Fitting a nanobody to a winged helix-turn-helix regulator

A surface that mixes nonpolar and charged side chains sets a binder two tasks: it must cover the nonpolar groups closely while leaving each charge either water or a partner. The site considered here, on a winged helix-turn-helix transcriptional regulator from Gammaproteobacteria, is of this kind. Every structure described below, and every gain or loss in binding, is an estimate from computation and has not been measured.

The target sequence is: MEINNIADNARQAANLLKLIGNEVRLMILCSLIENKLTVGQINERIDISQSALSQHLAKLRSDNLVECEKDGLSVYYHIANPVVIKIIHILQDEFCPSET

The starting nanobody is: EVQLVESGGGVVQPGGSLRLSCAASGFKLRFYNLYWYRQAAGIERELIAAIIYFGPIEYVDSVKGRFTISRDNSENTMYLQMNSLRAEDTGLYYCATAPLSVDGSPPKYWGQGTLVTVSS

Co-folded model of the target and the binder:
Amino acid sequence: MEINNIADNARQAANLLKLIGNEVRLMILCSLIENKLTVGQINERIDISQSALSQHLAKLRSDNLVECEKDGLSVYYHIANPVVIKIIHILQDEFCPSET
Amino acid sequence: EVQLVESGGGVVQPGGSLRLSCAASGFKLRFYNLYWYRQAAGIERELIAAIIYFGPIEYVDSVKGRFTISRDNSENTMYLQMNSLRAEDTGLYYCATAPLSVDGSPPKYWGQGTLVTVSS
Repeated sequence: MEINNIADNARQAANLLKLIGNEVRLMILCSLIENKLTVGQINERIDISQSALSQHLAKLRSDNLVECEKDGLSVYYHIANPVVIKIIHILQDEFCPSET
Repeated sequence: EVQLVESGGGVVQPGGSLRLSCAASGFKLRFYNLYWYRQAAGIERELIAAIIYFGPIEYVDSVKGRFTISRDNSENTMYLQMNSLRAEDTGLYYCATAPLSVDGSPPKYWGQGTLVTVSS
């Protein structure tokens, strides 16, 4: 219930939009919309260097938009912010007309 | 195993219709750019239709208004509806997919092709 700090809430919302307003980070978040994935699985869907992908994932993680968890020897990423899930769905509906 | 398998090709008269299907296994079409290519005898394979993930559905001018690309995510299948077929549409039709990228990636997965013959 600490989302009611007025100035802090507006700043947090603005910072969220700035963070996801990057093409690669949007693609990462879109890839994670259905399932948690390893870095390798994300890299199968997004054609960039693995070092660039890891840098974007580190940024998303440091700002708490994604989290990682270990399952055996694998590290899985998932979207940690429910608002991000809602935003990605809106964007997919608007910009991906073959998906409903 | 990752596969794309085309079906629905055949022999049809000019003015006729065919619906091509492309079933994917081993990956989800939802997360890729999707393409149909065709290849007439002695000619390079040409892109004719595309569904771009964060972009429009695109067609080459020669098929625009006659062909429709679509996708069914629940069946993990893409389609090419071909209407008002002409002799020049004869060729081998391939589906293809590419990963998402900022600058565009060439197709990574290809089907084996399905033959369409338009003859009177």

Residues are numbered sequentially along each chain, without an antibody numbering scheme, and all changes are in the binder. In the starting model, CDR1 pairs Lys28 and Arg30 with target Glu34 and rests Phe31 and Tyr32 against target Arg45. CDR2 places Tyr53 and Phe54 on target Cys30 and Cys96, while CDR3 reaches target Glu23, Met27, Arg45 and Asp47. Each mutant is made from and compared with the current lead, initially this design.

Phe31→Leu + Tyr53→Leu + Leu100→Ile gives a much poorer predicted binder. In the current lead, Phe31 lies against target Cys30, Ser31, Ile33, Glu34 and Arg45, Tyr53 hydrogen-bonds to target Gln92, and Leu100 touches target Met27. The mutant cannot be placed reliably, so the loss of broad aromatic surfaces is only a possible cause.

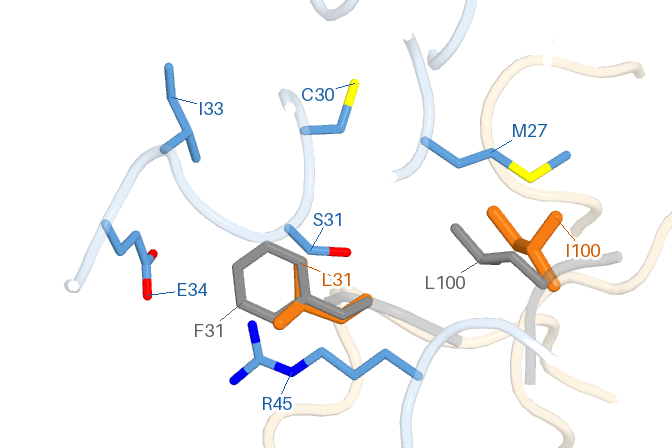
Leu100→Ile and Phe31→Leu are overlaid on the earlier pose near target Met27, Cys30 and Arg45, with old side chains gray, new ones orange and target residues blue. In every panel, a dashed line is a polar contact in that particular model; a bond that most other predictions lack is treated as absent in the text.

With Tyr32→Phe + Tyr53→Phe + Leu100→Ile, predicted binding is much weaker. Both tyrosines lose their hydroxyls, and a β-branched residue enters where the binder's backbone hydrogen-bonds to that of target Arg45 and Asp47. Isoleucine, shared with the previous mutant, may disturb this pairing, but it is never tested alone and no dependable complex emerges.

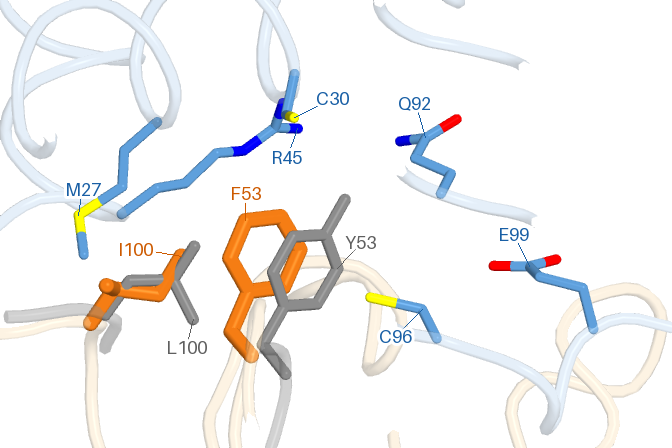
Leu100→Ile and Tyr53→Phe are shown with target Met27, Cys30, Arg45 and Gln92.

Leu100→Met is expected to enhance affinity, and this mutant becomes the current lead. Methionine preserves the backbone hydrogen bonds and the contact with target Met27, and adds packing against target Arg45. Its flexible, unbranched chain probably follows this surface more closely than leucine can.

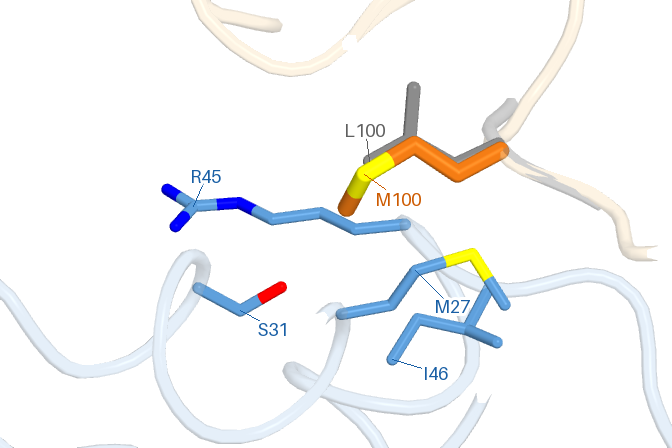
Leu100→Met is shown with target Met27, Ser31, Arg45 and Ile46.

The mutant Phe31→Tyr + Met100→Leu + Val102→Ile is a poorer predicted binder. Tyr31 gains a hydrogen bond to target Glu34 but leaves target Cys30 and Ile33, and binder Arg30 stops packing against Glu34. Ile102 adds target Val24 to its contact with Glu23, whereas Leu100 gives up the packing on target Arg45. Undoing the methionine change likely accounts for some of the decline.

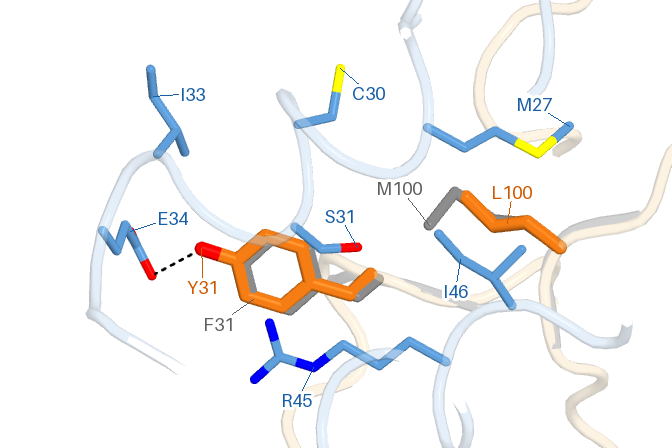
Phe31→Tyr and Met100→Leu appear beside target Met27, Cys30, Ile33, Glu34 and Arg45.

Arg30→Leu + Phe31→Asp + Tyr32→Arg is expected to reduce affinity greatly. Asp31 and Arg32 form salt bridges with target Arg45 and Glu44, respectively, but Arg32 also sits near the like charge of Arg45. Most of Phe31's packing disappears, as do the bridges from binder Lys28 and Arg30 to target Glu34. The new ion pairs apparently cannot repay these losses.

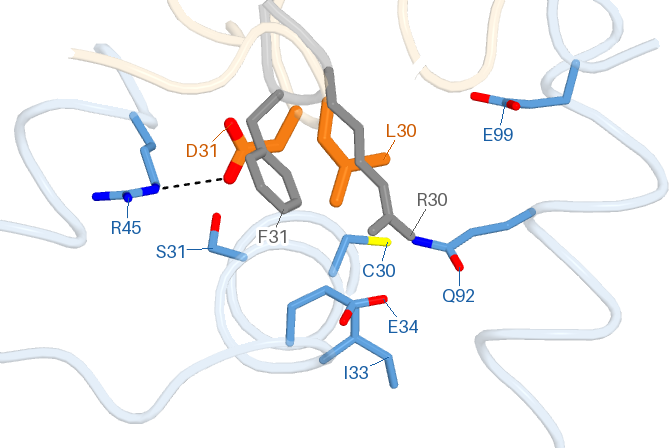
Phe31→Asp and Arg30→Leu are drawn with target Ser31, Ile33, Glu34 and Arg45.

For Arg30→Leu + Phe31→Ala + Pro99→Tyr, predicted binding is far weaker. These changes remove a charged partner of target Glu34, the Phe31 ring, and a rigid proline lying against target Arg45, Ile46 and Asp47. With no trustworthy model of the complex, their effects remain unresolved.

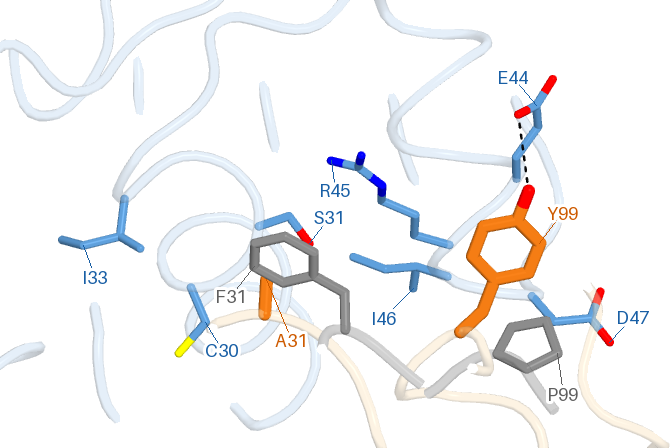
Pro99→Tyr and Phe31→Ala are shown with target Cys30, Ile33, Arg45 and Asp47.

Gly55→Tyr alone yields a poorer predicted binder. Both residues merely graze target Phe95 from CDR2, so the contacts do not explain the result.

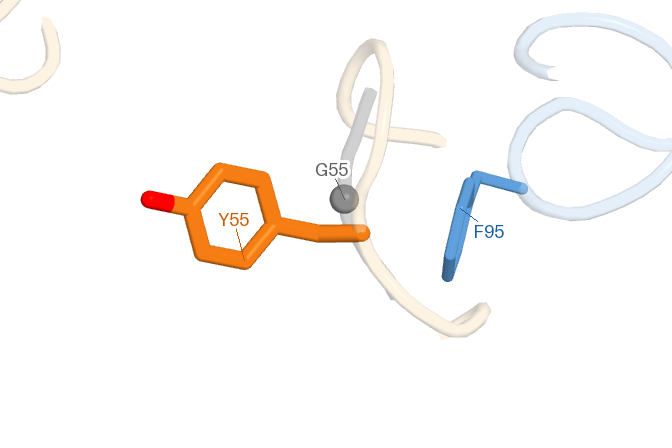
Gly55→Tyr is shown beside target Phe95.

Combining Tyr53→Val + Phe54→Tyr + Ser105→Pro makes predicted binding much weaker. In the current lead, Phe54 occupies a largely nonpolar patch that includes target Leu26, Cys30, Leu91 and Phe95, with Tyr53 alongside, while Ser105 hydrogen-bonds to target Asp47. The mutant's placement is uncertain, but burying a hydroxyl, removing the neighbouring ring or losing the serine's bond could each be costly.

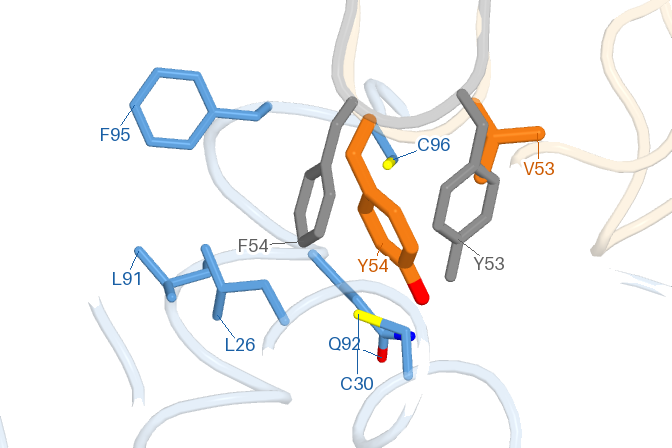
Phe54→Tyr and Tyr53→Val are overlaid on the earlier pose near target Leu26, Cys30, Leu91 and Phe95.

Tyr53→Met + Met100→Lys + Ser105→Ala produces a far poorer predicted binder. The side chains that hydrogen-bond to target Gln92 and Asp47 are gone, and a charge replaces the methionine against target Met27. Lysine may be hard to bury there, although no reliable pose is available to show it.

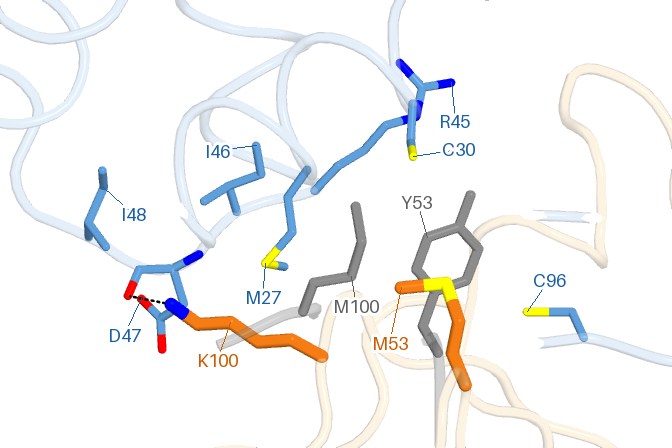
Met100→Lys and Tyr53→Met appear with target Met27, Cys30, Arg45 and Cys96.

With Tyr53→Phe + Ser101→Trp + Val102→Pro, predicted binding is stronger, and all three changes pass into the current lead. Where serine only brushed the target, Trp101 covers target Glu23, Val24, Met27 and Ile46 and makes backbone hydrogen bonds with Arg45 and Asp47. Phe53 keeps target Cys30 and gains Met27, while losing Cys96 and the bond to Gln92. Pro102 lies against target Asp47, whereas valine touched Glu23.

The rest of the interface adjusts: binder Met100 and Ser105 lose their hydrogen bonds to target Asp47, while binder Lys28 and Asn73 gain bonds to target Asn35 and Glu99. The large indole ring is a plausible source of the gain, but no mutant isolates it.

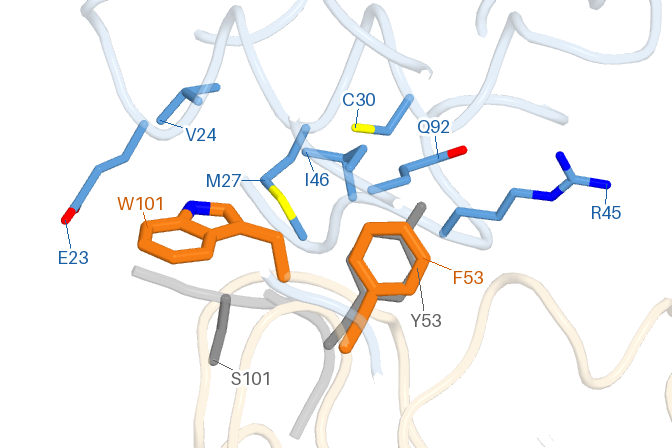
Ser101→Trp and Tyr53→Phe are drawn with target Glu23, Val24, Met27, Cys30 and Ile46.

Lys28→Leu + Arg30→Tyr + Phe31→Asn is expected to reduce affinity sharply. Tyr30 still touches target Glu34, but the salt bridges to it vanish, along with hydrogen bonds to target Asn35 and Gln92. Asn31 bonds to the backbone of target Ser31 yet no longer reaches Ile33, Glu34 or Arg45. The result suggests that CDR1 depends on its positive charges, its phenyl ring or both.

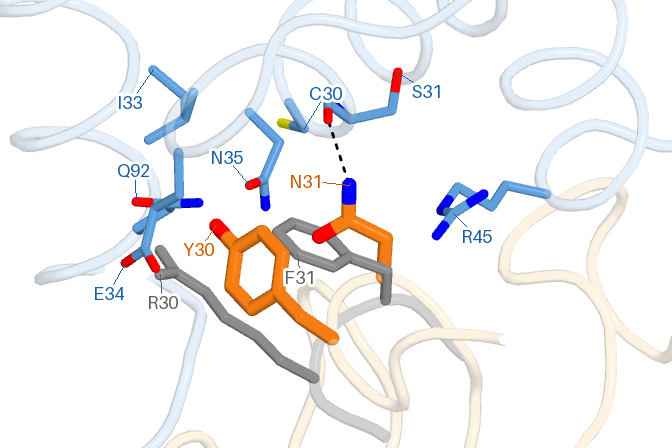
Phe31→Asn and Arg30→Tyr are shown with target Ser31, Ile33, Glu34 and Arg45.

The single change Pro102→Asp gives a much poorer predicted binder. Proline rests against target Asp47, so aspartate would bring like charges together while also loosening CDR3. Both explanations are inferences, since the mutant finds no convincing pose.

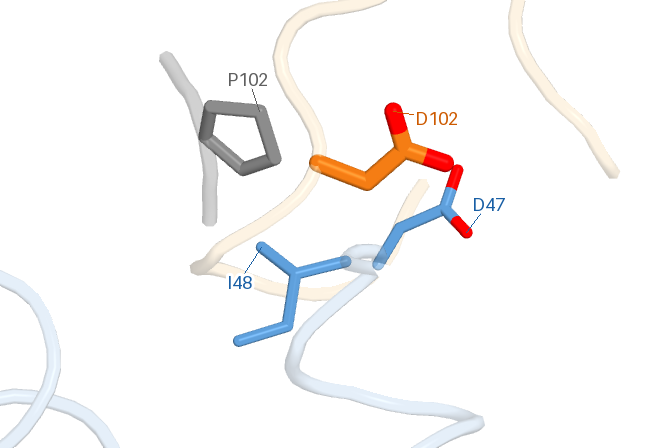
Pro102→Asp is overlaid on the earlier pose beside target Asp47 and Ile48.

After Phe54→Thr + Pro99→Asp + Trp101→Tyr, predicted binding is far weaker. Two large side chains that meet target Met27 shrink, and an acid replaces the proline next to target Asp47. Lost packing and repulsion may both contribute, but the bound arrangement is unclear.

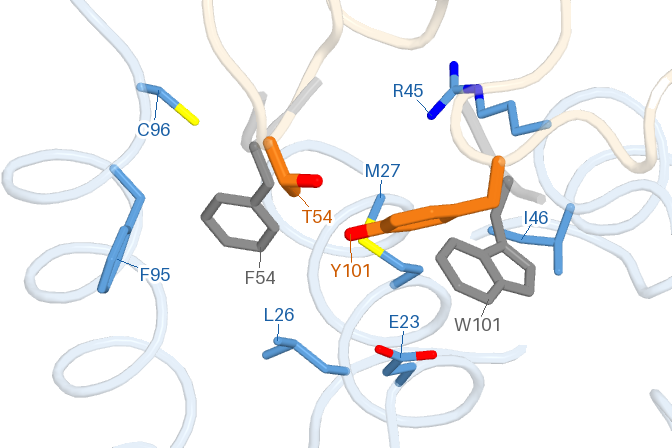
Trp101→Tyr and Phe54→Thr are overlaid on the earlier pose near target Glu23, Met27, Ile46 and Phe95.

The mutant Phe31→Ser + Phe54→Gly + Pro102→Ser is a much poorer predicted binder and cannot be positioned with confidence. Every CDR loses a packing side chain, which presumably removes support at target Ile33, Phe95 and Asp47 at once.

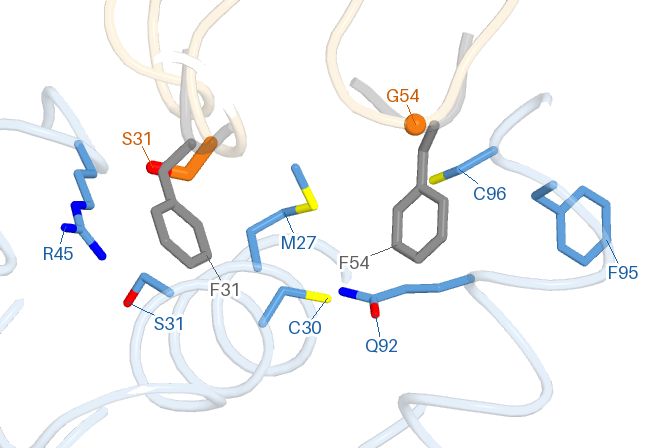
Phe54→Gly and Phe31→Ser are overlaid on the earlier pose near target Cys30, Ser31, Arg45 and Phe95.

Ile52→Pro is expected to reduce affinity greatly. Ile52 has no persistent contact with the target and the mutant has no reliable pose, so contacts offer no explanation. Proline may distort the backbone that presents binder Phe53 and Phe54.

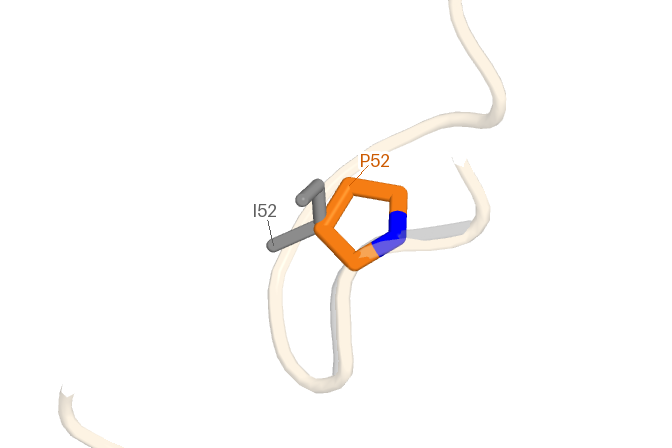
Ile52→Pro is overlaid on the earlier pose, with no target residue near enough to draw.

Ile51→Leu + Gly55→Tyr + Asp103→Lys gives a better predicted binder, which becomes the current lead. The contacts say little about why: Leu51 newly grazes target Pro97, Tyr55 skims target Phe95 and Pro97 as glycine did, and neither residue at 103 holds a lasting contact. Lysine may suit this acid-rich site at long range. Because Gly55→Tyr alone was unfavourable earlier, either its effect depends on context or the other changes outweigh it.

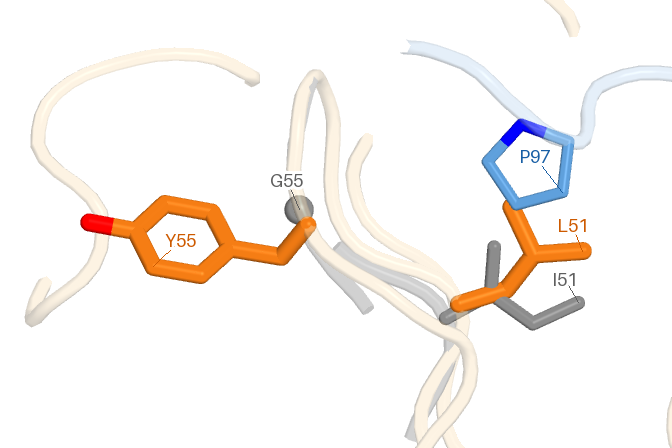
Gly55→Tyr and Ile51→Leu are shown with target Pro97.

This mutant is the best design overall, carrying Ile51→Leu + Tyr53→Phe + Gly55→Tyr + Leu100→Met + Ser101→Trp + Val102→Pro + Asp103→Lys. It is a far better predicted binder than the starting nanobody, although its interface is modelled with only moderate confidence.

Its sequence is: EVQLVESGGGVVQPGGSLRLSCAASGFKLRFYNLYWYRQAAGIERELIAALIFFYPIEYVDSVKGRFTISRDNSENTMYLQMNSLRAEDTGLYYCATAPMWPKGSPPKYWGQGTLVTVSS

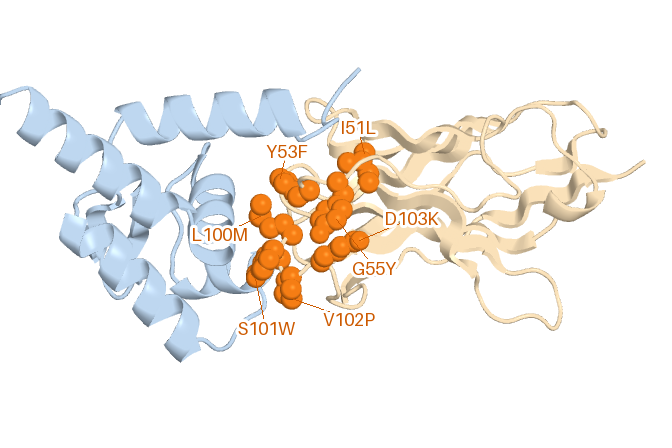
The final complex is shown with the target pale blue, the binder pale orange and side chains that differ from the start as orange spheres.

Against this target, the predictions favor broad nonpolar packing bordered by complementary charge. In CDR1, that means positive side chains at 28 and 30 for target Glu34 and phenylalanine at 31 against target Ile33 and Arg45. In CDR2, it means aromatic rings at 53 and 54 over the patch around target Met27, Cys30 and Cys96. In CDR3, it means flexible methionine at 100 and bulky tryptophan at 101, flanked by prolines, with the backbone paired to target Arg45 and Asp47. Of these preferences, only those at 100 and 102 are supported by single changes. The predictions disfavor acids near target Asp47, proline at 52, and combinations that strip CDR1 of its charges or put small or polar residues in place of the contacting rings.